# Side-chain edits in a nanobody against a phosphopantetheine-binding protein

The target, an actinomycete phosphopantetheine-binding protein: MWDDRFEQILRPFLPFLPPQEELTPESDLKDLGLDSLGTVQLLGTLEEDYQVRFRDSALTMDTFRTAGVLWDTVRGMLQSTAS

The starting nanobody and first lead: QVQLVETGGGLVQPGGSLRLSCTASGFTSGIVYMRWVRQAPGKGLEWLSGIIIFNGRRTYADSVKGRFTISRDNAKNTLYLQMNSLQPDDTAVYFCAAIEFIEDPYTGESDLKSYWGQGTQVTVSS

Predicted complex (target, then binder):
Amino acid sequence: MWDDRFEQILRPFLPFLPPQEELTPESDLKDLGLDSLGTVQLLGTLEEDYQVRFRDSALTMDTFRTAGVLWDTVRGMLQSTAS
Amino acid sequence: QVQLVETGGGLVQPGGSLRLSCTASGFTSGIVYMRWVRQAPGKGLEWLSGIIIFNGRRTYADSVKGRFTISRDNAKNTLYLQMNSLQPDDTAVYFCAAIEFIEDPYTGESDLKSYWGQGTQVTVSS
Repeated sequence: MWDDRFEQILRPFLPFLPPQEELTPESDLKDLGLDSLGTVQLLGTLEEDYQVRFRDSALTMDTFRTAGVLWDTVRGMLQSTAS
Repeated sequence: QVQLVETGGGLVQPGGSLRLSCTASGFTSGIVYMRWVRQAPGKGLEWLSGIIIFNGRRTYADSVKGRFTISRDNAKNTLYLQMNSLQPDDTAVYFCAAIEFIEDPYTGESDLKSYWGQGTQVTVSS
């Protein structure tokens, strides 16, 4: 699963997720309150915190559909950068 | 369509400075995030810095923090990268990139689209 760092970055962008409720890979980020401005801020935050670049194939709203898809995208970029 | 054109590259001695410019033209009102990215010879693309258009928040790669400064002139639709204390390993082609937020008028769904400039060469050598 993802680490606490990913969840700490993501939760502030999800105003409809209660603090006690579990964030799961299937959690729909738009339903939890991620809007278009939040998506852009999240994108920039992830690039800085993880020191990664979202490549063009990852620059689609489907990448931000669920927490699981977003984490898989970030993890893939980290593995590519380390290689 | 958005078009990006970089200028300001060139040859500079170690320790020197350059300022890169990226002018955006076309239908630029949907641009929400702009970035500088570089590619050193024989290497992959390296993200350097980003700026979020609506609030001006600036982000930097650790490799350039303290030496490079991203900024934007809203009136001229121009993104800048001020590069100080340049060293030979900063030699690369530097690209400007922009991300547009778009909505499909038929489905109402949103998406992201990226645009790239042609790149400008920066060479740091004695």

The nanobody's CDR1, CDR2 and framework cover a target helix bearing Val40, Gln41, Glu47 and Glu48, plus the loop around target Arg53. CDR3 reaches target Ser36, Asp56 and Leu59 through Met61. Numbering is sequential along each chain. All structures and binding effects are computed, and none is measured.

## 1. Asp111 to Gly

With Asp111 changed to Gly, predicted affinity falls sharply. This CDR3 aspartate hydrogen-bonds to target Thr60 and the Met61 backbone. Glycine has no side chain to do so and may loosen the loop, but the variant cannot be placed reliably on the target.

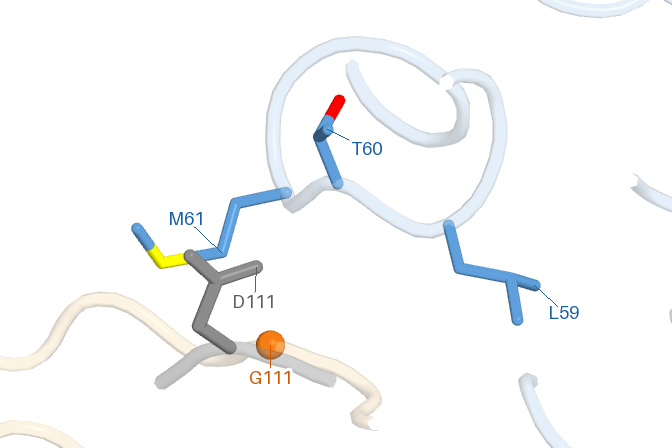
Asp111 to Gly, with old in gray, new in orange, and target Leu59, Thr60 and Met61 in blue. Throughout, dashed lines are the polar contacts of just the one model drawn; a bond that most other predictions lack is treated as absent in the text.

## 2. Val32 to Ala

With Ala replacing Val32, the binder is predicted to outbind the current lead. Either CDR1 side chain touches target Val40, and the smaller may fit more easily. Elsewhere, binder Ser110 gains contact with target Met61, while binder Asp111 loses its bond to Thr60. Ala32 is carried forward.

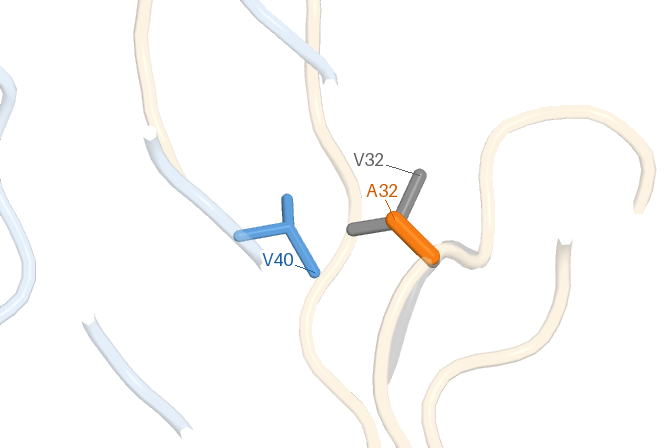
Val32 to Ala beside target Val40.

## 3. Ile52 to Gln

Ile52 to Gln appears to impair modelled binding. In CDR2, isoleucine rests against target Val40 and Gln41, whereas glutamine keeps only Gln41. A polar amide probably suits this partly nonpolar surface less well, and neighboring contacts also lapse despite gains in CDR3.

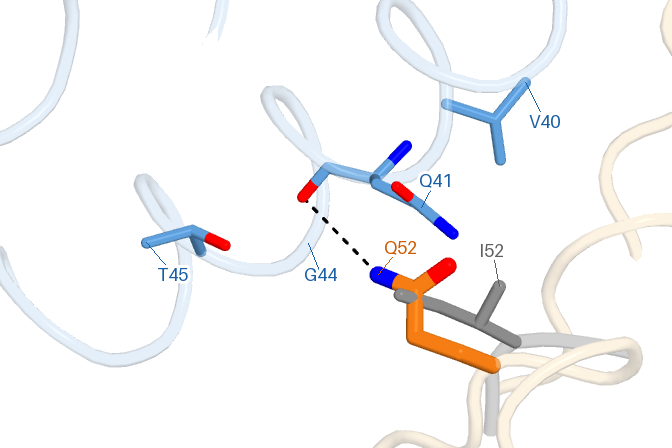
Ile52 to Gln near target Val40, Gln41, Gly44 and Thr45.

## 4. Arg35 to Trp and Asp111 to Asn

Following Arg35 to Trp and Asp111 to Asn, computed binding is greatly impaired, and no dependable complex emerges. Binder Arg35 forms a salt bridge with target Glu47 and a hydrogen bond to the target Phe54 backbone. Bulky, neutral tryptophan cannot replace that charge pair, although either edit may contribute.

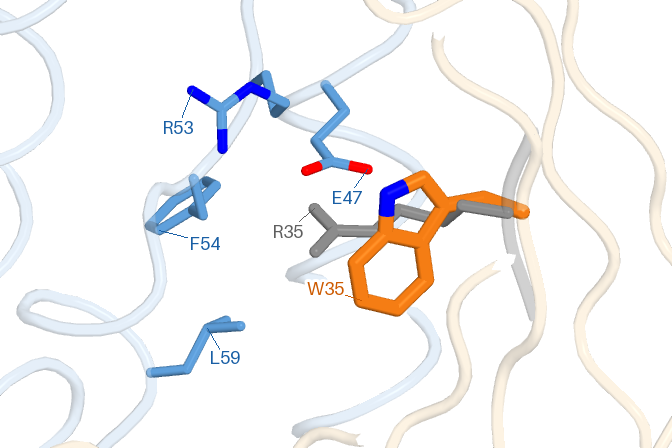
Arg35 to Trp, overlaid on the lead's pose, near target Glu47, Arg53 and Phe54.

## 5. Phe54 to Ser and Leu112 to Asn

Phe54 to Ser and Leu112 to Asn leave a much weaker predicted binder, with uncertain placement. In the lead, binder Phe54 meets target Leu37 and Gln41, while Leu112 nestles among target Leu59, Thr60, Met61 and Phe64. Both polar replacements plausibly sacrifice hydrophobic packing.

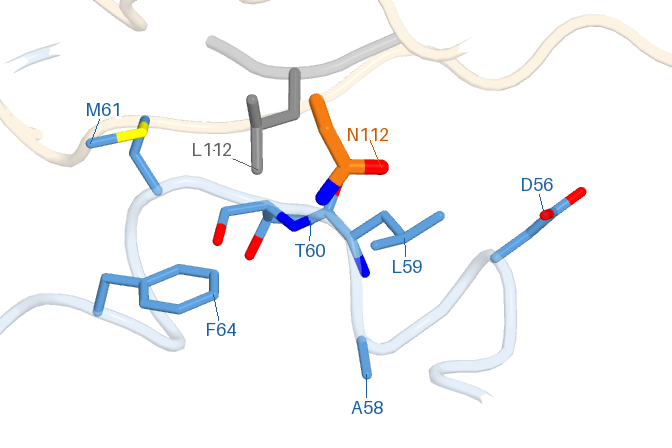
Leu112 to Asn, overlaid on the lead's pose, near target Leu59, Thr60, Met61 and Phe64.

## 6. Phe101 to Leu and Ser110 to Tyr

Given Phe101 to Leu and Ser110 to Tyr in CDR3, affinity is expected to increase. Leu101 keeps target Ser36 and trades Met61 for Val40. Where Ser110 touches only target Met61, tyrosine also reaches Lys30, Asp35 and Ser36, and hydrogen-bonds to Thr39 and the Leu34 backbone. The broader coverage may help, but neither edit is isolated. Both are carried forward.

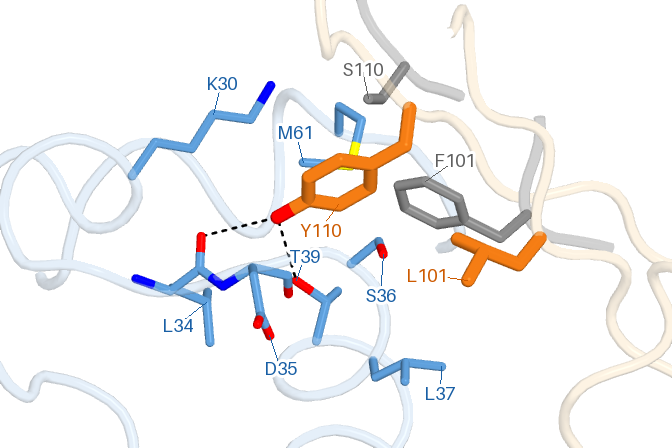
Phe101 to Leu and Ser110 to Tyr near target Lys30, Leu34, Ser36, Thr39 and Met61.

## 7. Ala32 to Phe and Asp111 to Asn

With Ala32 to Phe and Asp111 to Asn in place, the binder is predicted to fall far short of the current lead. Their respective contacts with target Val40 and Met61 become marginal, and binder Asn55 loses its hydrogen bond to target Gln41. Phenylalanine may be too large here, though the lost charge could also matter.

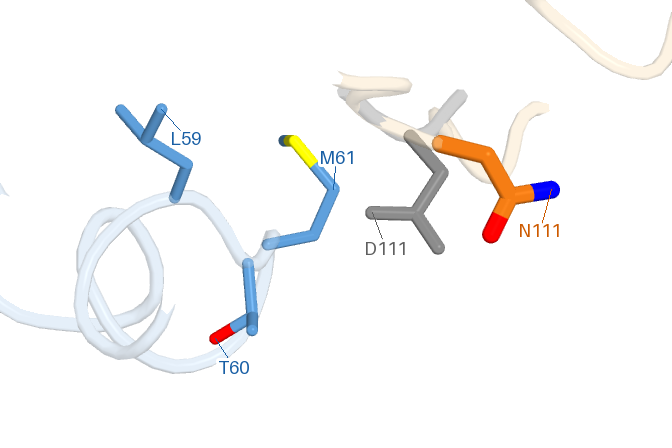
Asp111 to Asn near target Leu59, Thr60 and Met61.

## 8. Arg57 to Thr

Arg57 to Thr appears to have little effect on predicted binding. This CDR2 arginine hydrogen-bonds to target Thr45 and pairs with Glu48, while threonine merely grazes Gln41. Those polar bonds may scarcely repay the cost of displacing water. The lead keeps Arg57.

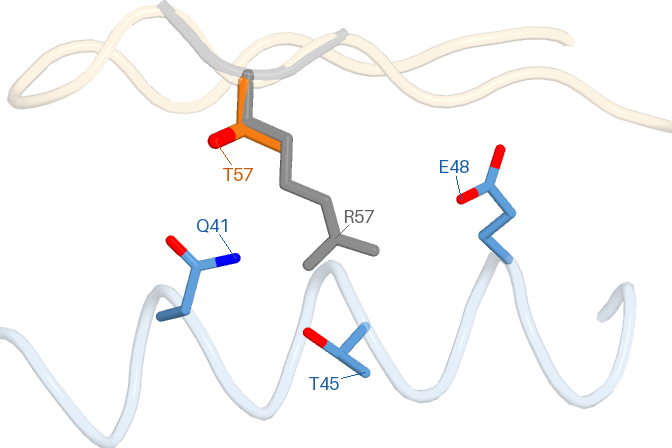
Arg57 to Thr near target Gln41, Thr45 and Glu48.

## 9. Asn55 to Phe and Ile99 to Arg

After Asn55 to Phe and Ile99 to Arg, modelled binding is severely impaired, and the geometry is unresolved. Phenylalanine cannot reproduce the hydrogen bond from Asn55 to target Gln41. Arginine brings charge where Ile99 meets hydrophobic target Leu59. Either could be costly.

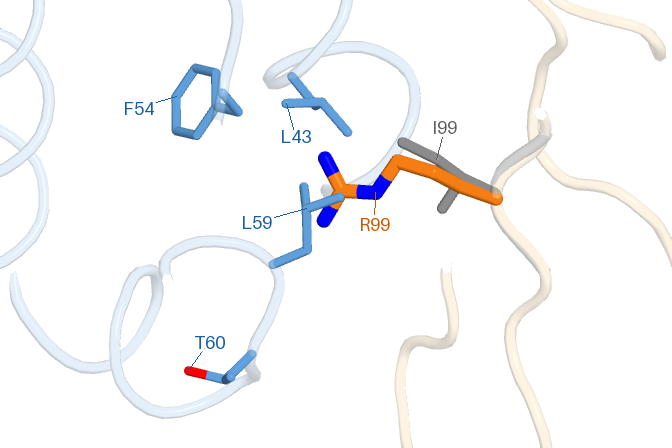
Ile99 to Arg, overlaid on the lead's pose, near target Leu43, Phe54 and Leu59.

## 10. Arg35 to Asn and Leu101 to Ile

Arg35 to Asn and Leu101 to Ile leave a weaker predicted binder. The short asparagine gives up the bonds to target Glu47 and Phe54, and binder Trp47 also loses its bond to Glu47. Ile101 adds contact with target Leu37, so the loss of arginine is the likelier cause.

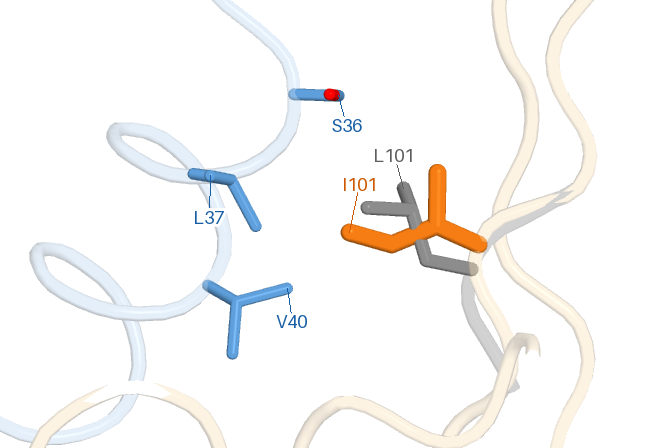
Leu101 to Ile near target Ser36, Leu37 and Val40.

## 11. Glu109 to Ile and Leu112 to Val

With Glu109 to Ile and Leu112 to Val, expected affinity drops steeply. Isoleucine cannot keep the salt bridge from Glu109 to target Lys30, and valine may be too short to reach target Leu59 as leucine does. There is no trustworthy structure to test either explanation.

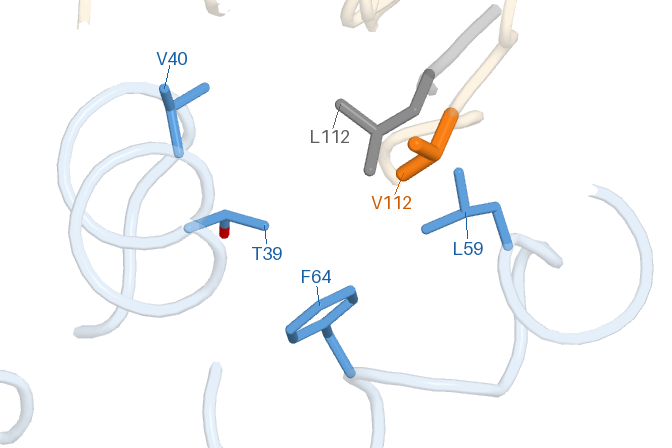
Leu112 to Val near target Thr39, Val40, Leu59 and Phe64.

## 12. Tyr33 to Asp and Ser114 to Glu

Carrying Tyr33 to Asp and Ser114 to Glu, the binder is predicted to trail the current lead badly. Tyr33 lies against target Leu43 and Gly44 and hydrogen-bonds to Glu47, while Ser114 bonds to target Asp56. The edits put negative charges beside both target acids. Repulsion and lost packing probably outweigh a new salt bridge from Glu114 to target Arg53.

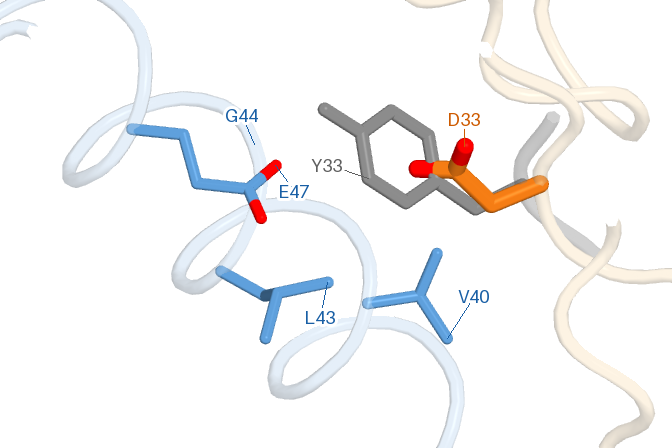
Tyr33 to Asp near target Val40, Leu43, Gly44 and Glu47.

## 13. Arg35 to Asn and Leu101 to Phe

Arg35 to Asn with Leu101 to Phe appears to impair computed binding greatly. The bonds to target Glu47 and Phe54 again disappear, while Phe101 adds contact with target Thr39. Only position 101 differs from variant 10, suggesting that an aliphatic side chain fits better there than a ring.

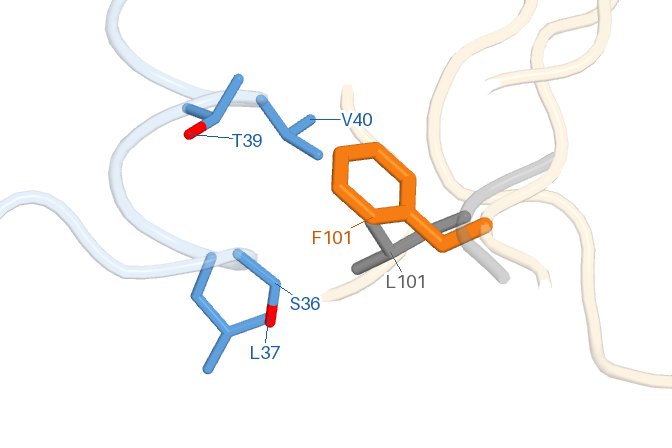
Leu101 to Phe near target Ser36, Leu37, Thr39 and Val40.

## 14. Tyr110 to His and Asp111 to Gly

Following Tyr110 to His and Asp111 to Gly, predicted binding is essentially unchanged, and the lead stands. Histidine exchanges tyrosine's broad contacts for a hydrogen bond to target Ser36. Gly111 hardly reaches target Met61, but binder Leu112 gains Thr60 and Met61, perhaps compensating. Compared with variant 1, the cost of glycine seems to depend on the surrounding sequence.

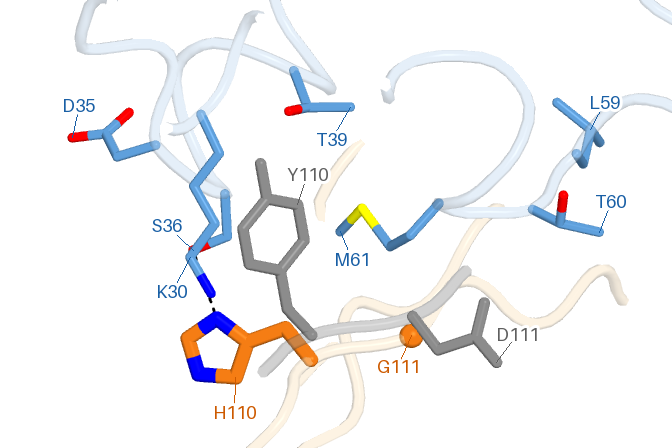
Tyr110 to His and Asp111 to Gly near target Ser36, Thr39, Thr60 and Met61.

## 15. Ile99 to Val and Tyr110 to Glu

Ile99 to Val and Tyr110 to Glu leave a stronger predicted binder. Position 99 shifts from target Leu59 to Leu43, and Glu110 hydrogen-bonds to target Ser36. Binder Leu112 gains target Thr60 and Met61, as in variant 14, while Leu101 loses target Val40. These contacts do not clearly explain the gain. Both edits are carried forward.

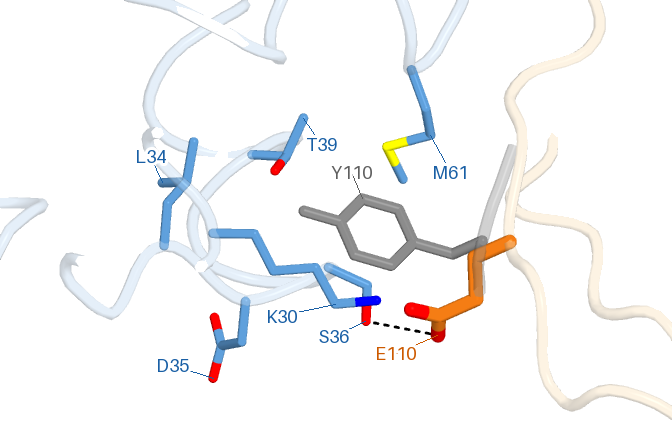
Tyr110 to Glu near target Lys30, Asp35, Ser36, Thr39 and Met61.

## 16. Arg35 to His and Leu101 to Thr

Given Arg35 to His and Leu101 to Thr, affinity is expected to fall sharply, with no convincing bound arrangement. Shorter, mostly neutral histidine is unlikely to preserve the salt bridge to target Glu47. Threonine also offers less nonpolar surface beside target Ser36, so both edits may contribute.

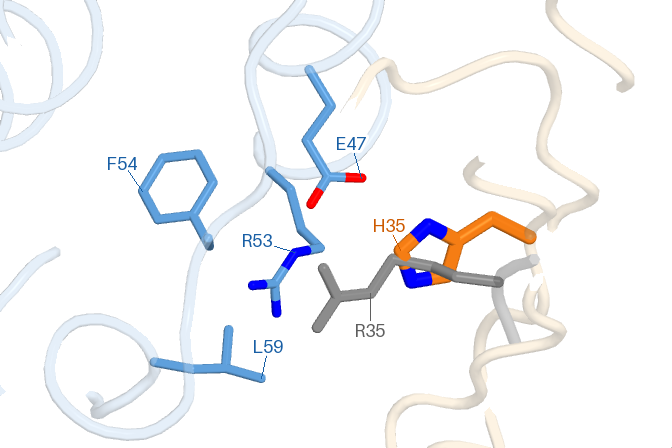
Arg35 to His near target Glu47, Arg53, Phe54 and Leu59.

## What the target wants from a binder

The best design is variant 15: QVQLVETGGGLVQPGGSLRLSCTASGFTSGIAYMRWVRQAPGKGLEWLSGIIIFNGRRTYADSVKGRFTISRDNAKNTLYLQMNSLQPDDTAVYFCAAVELIEDPYTGEEDLKSYWGQGTQVTVSS

It carries Val32 to Ala, Ile99 to Val, Phe101 to Leu and Ser110 to Glu. Its interface is modelled with confidence, and it is predicted to bind far better than the start.

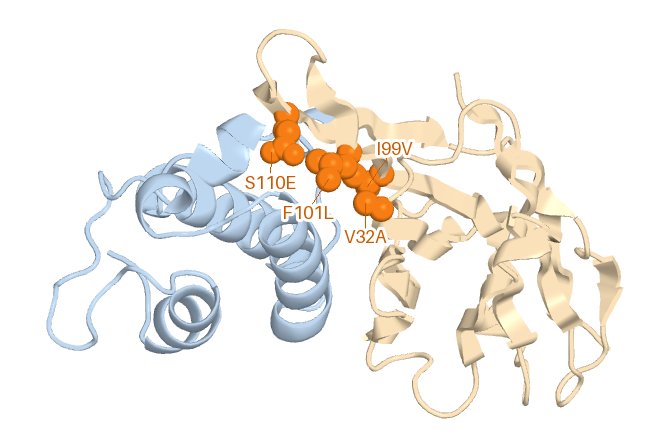
The final complex, with the target pale blue, the binder pale orange and side chains changed from the start as orange spheres.

The predictions favor binder Arg35 and Tyr33 facing target Glu47, with neutral hydrogen-bond donors such as Ser114 facing target Asp56. They favor a small residue at binder position 32 and aliphatic ones at 52, 99, 101 and 112. Position 110 accepts varied polar side chains, with glutamate alongside Val99 faring best. Asp111 is the safer choice at its position, whereas the Arg57 salt bridge appears dispensable.

The predictions disfavor replacing binder Arg35, placing acids beside target Glu47 or Asp56, adding bulk at binder position 32, and making hydrophobic contacts polar or charged. Many of these preferences rest on paired edits, so individual contributions remain inferences.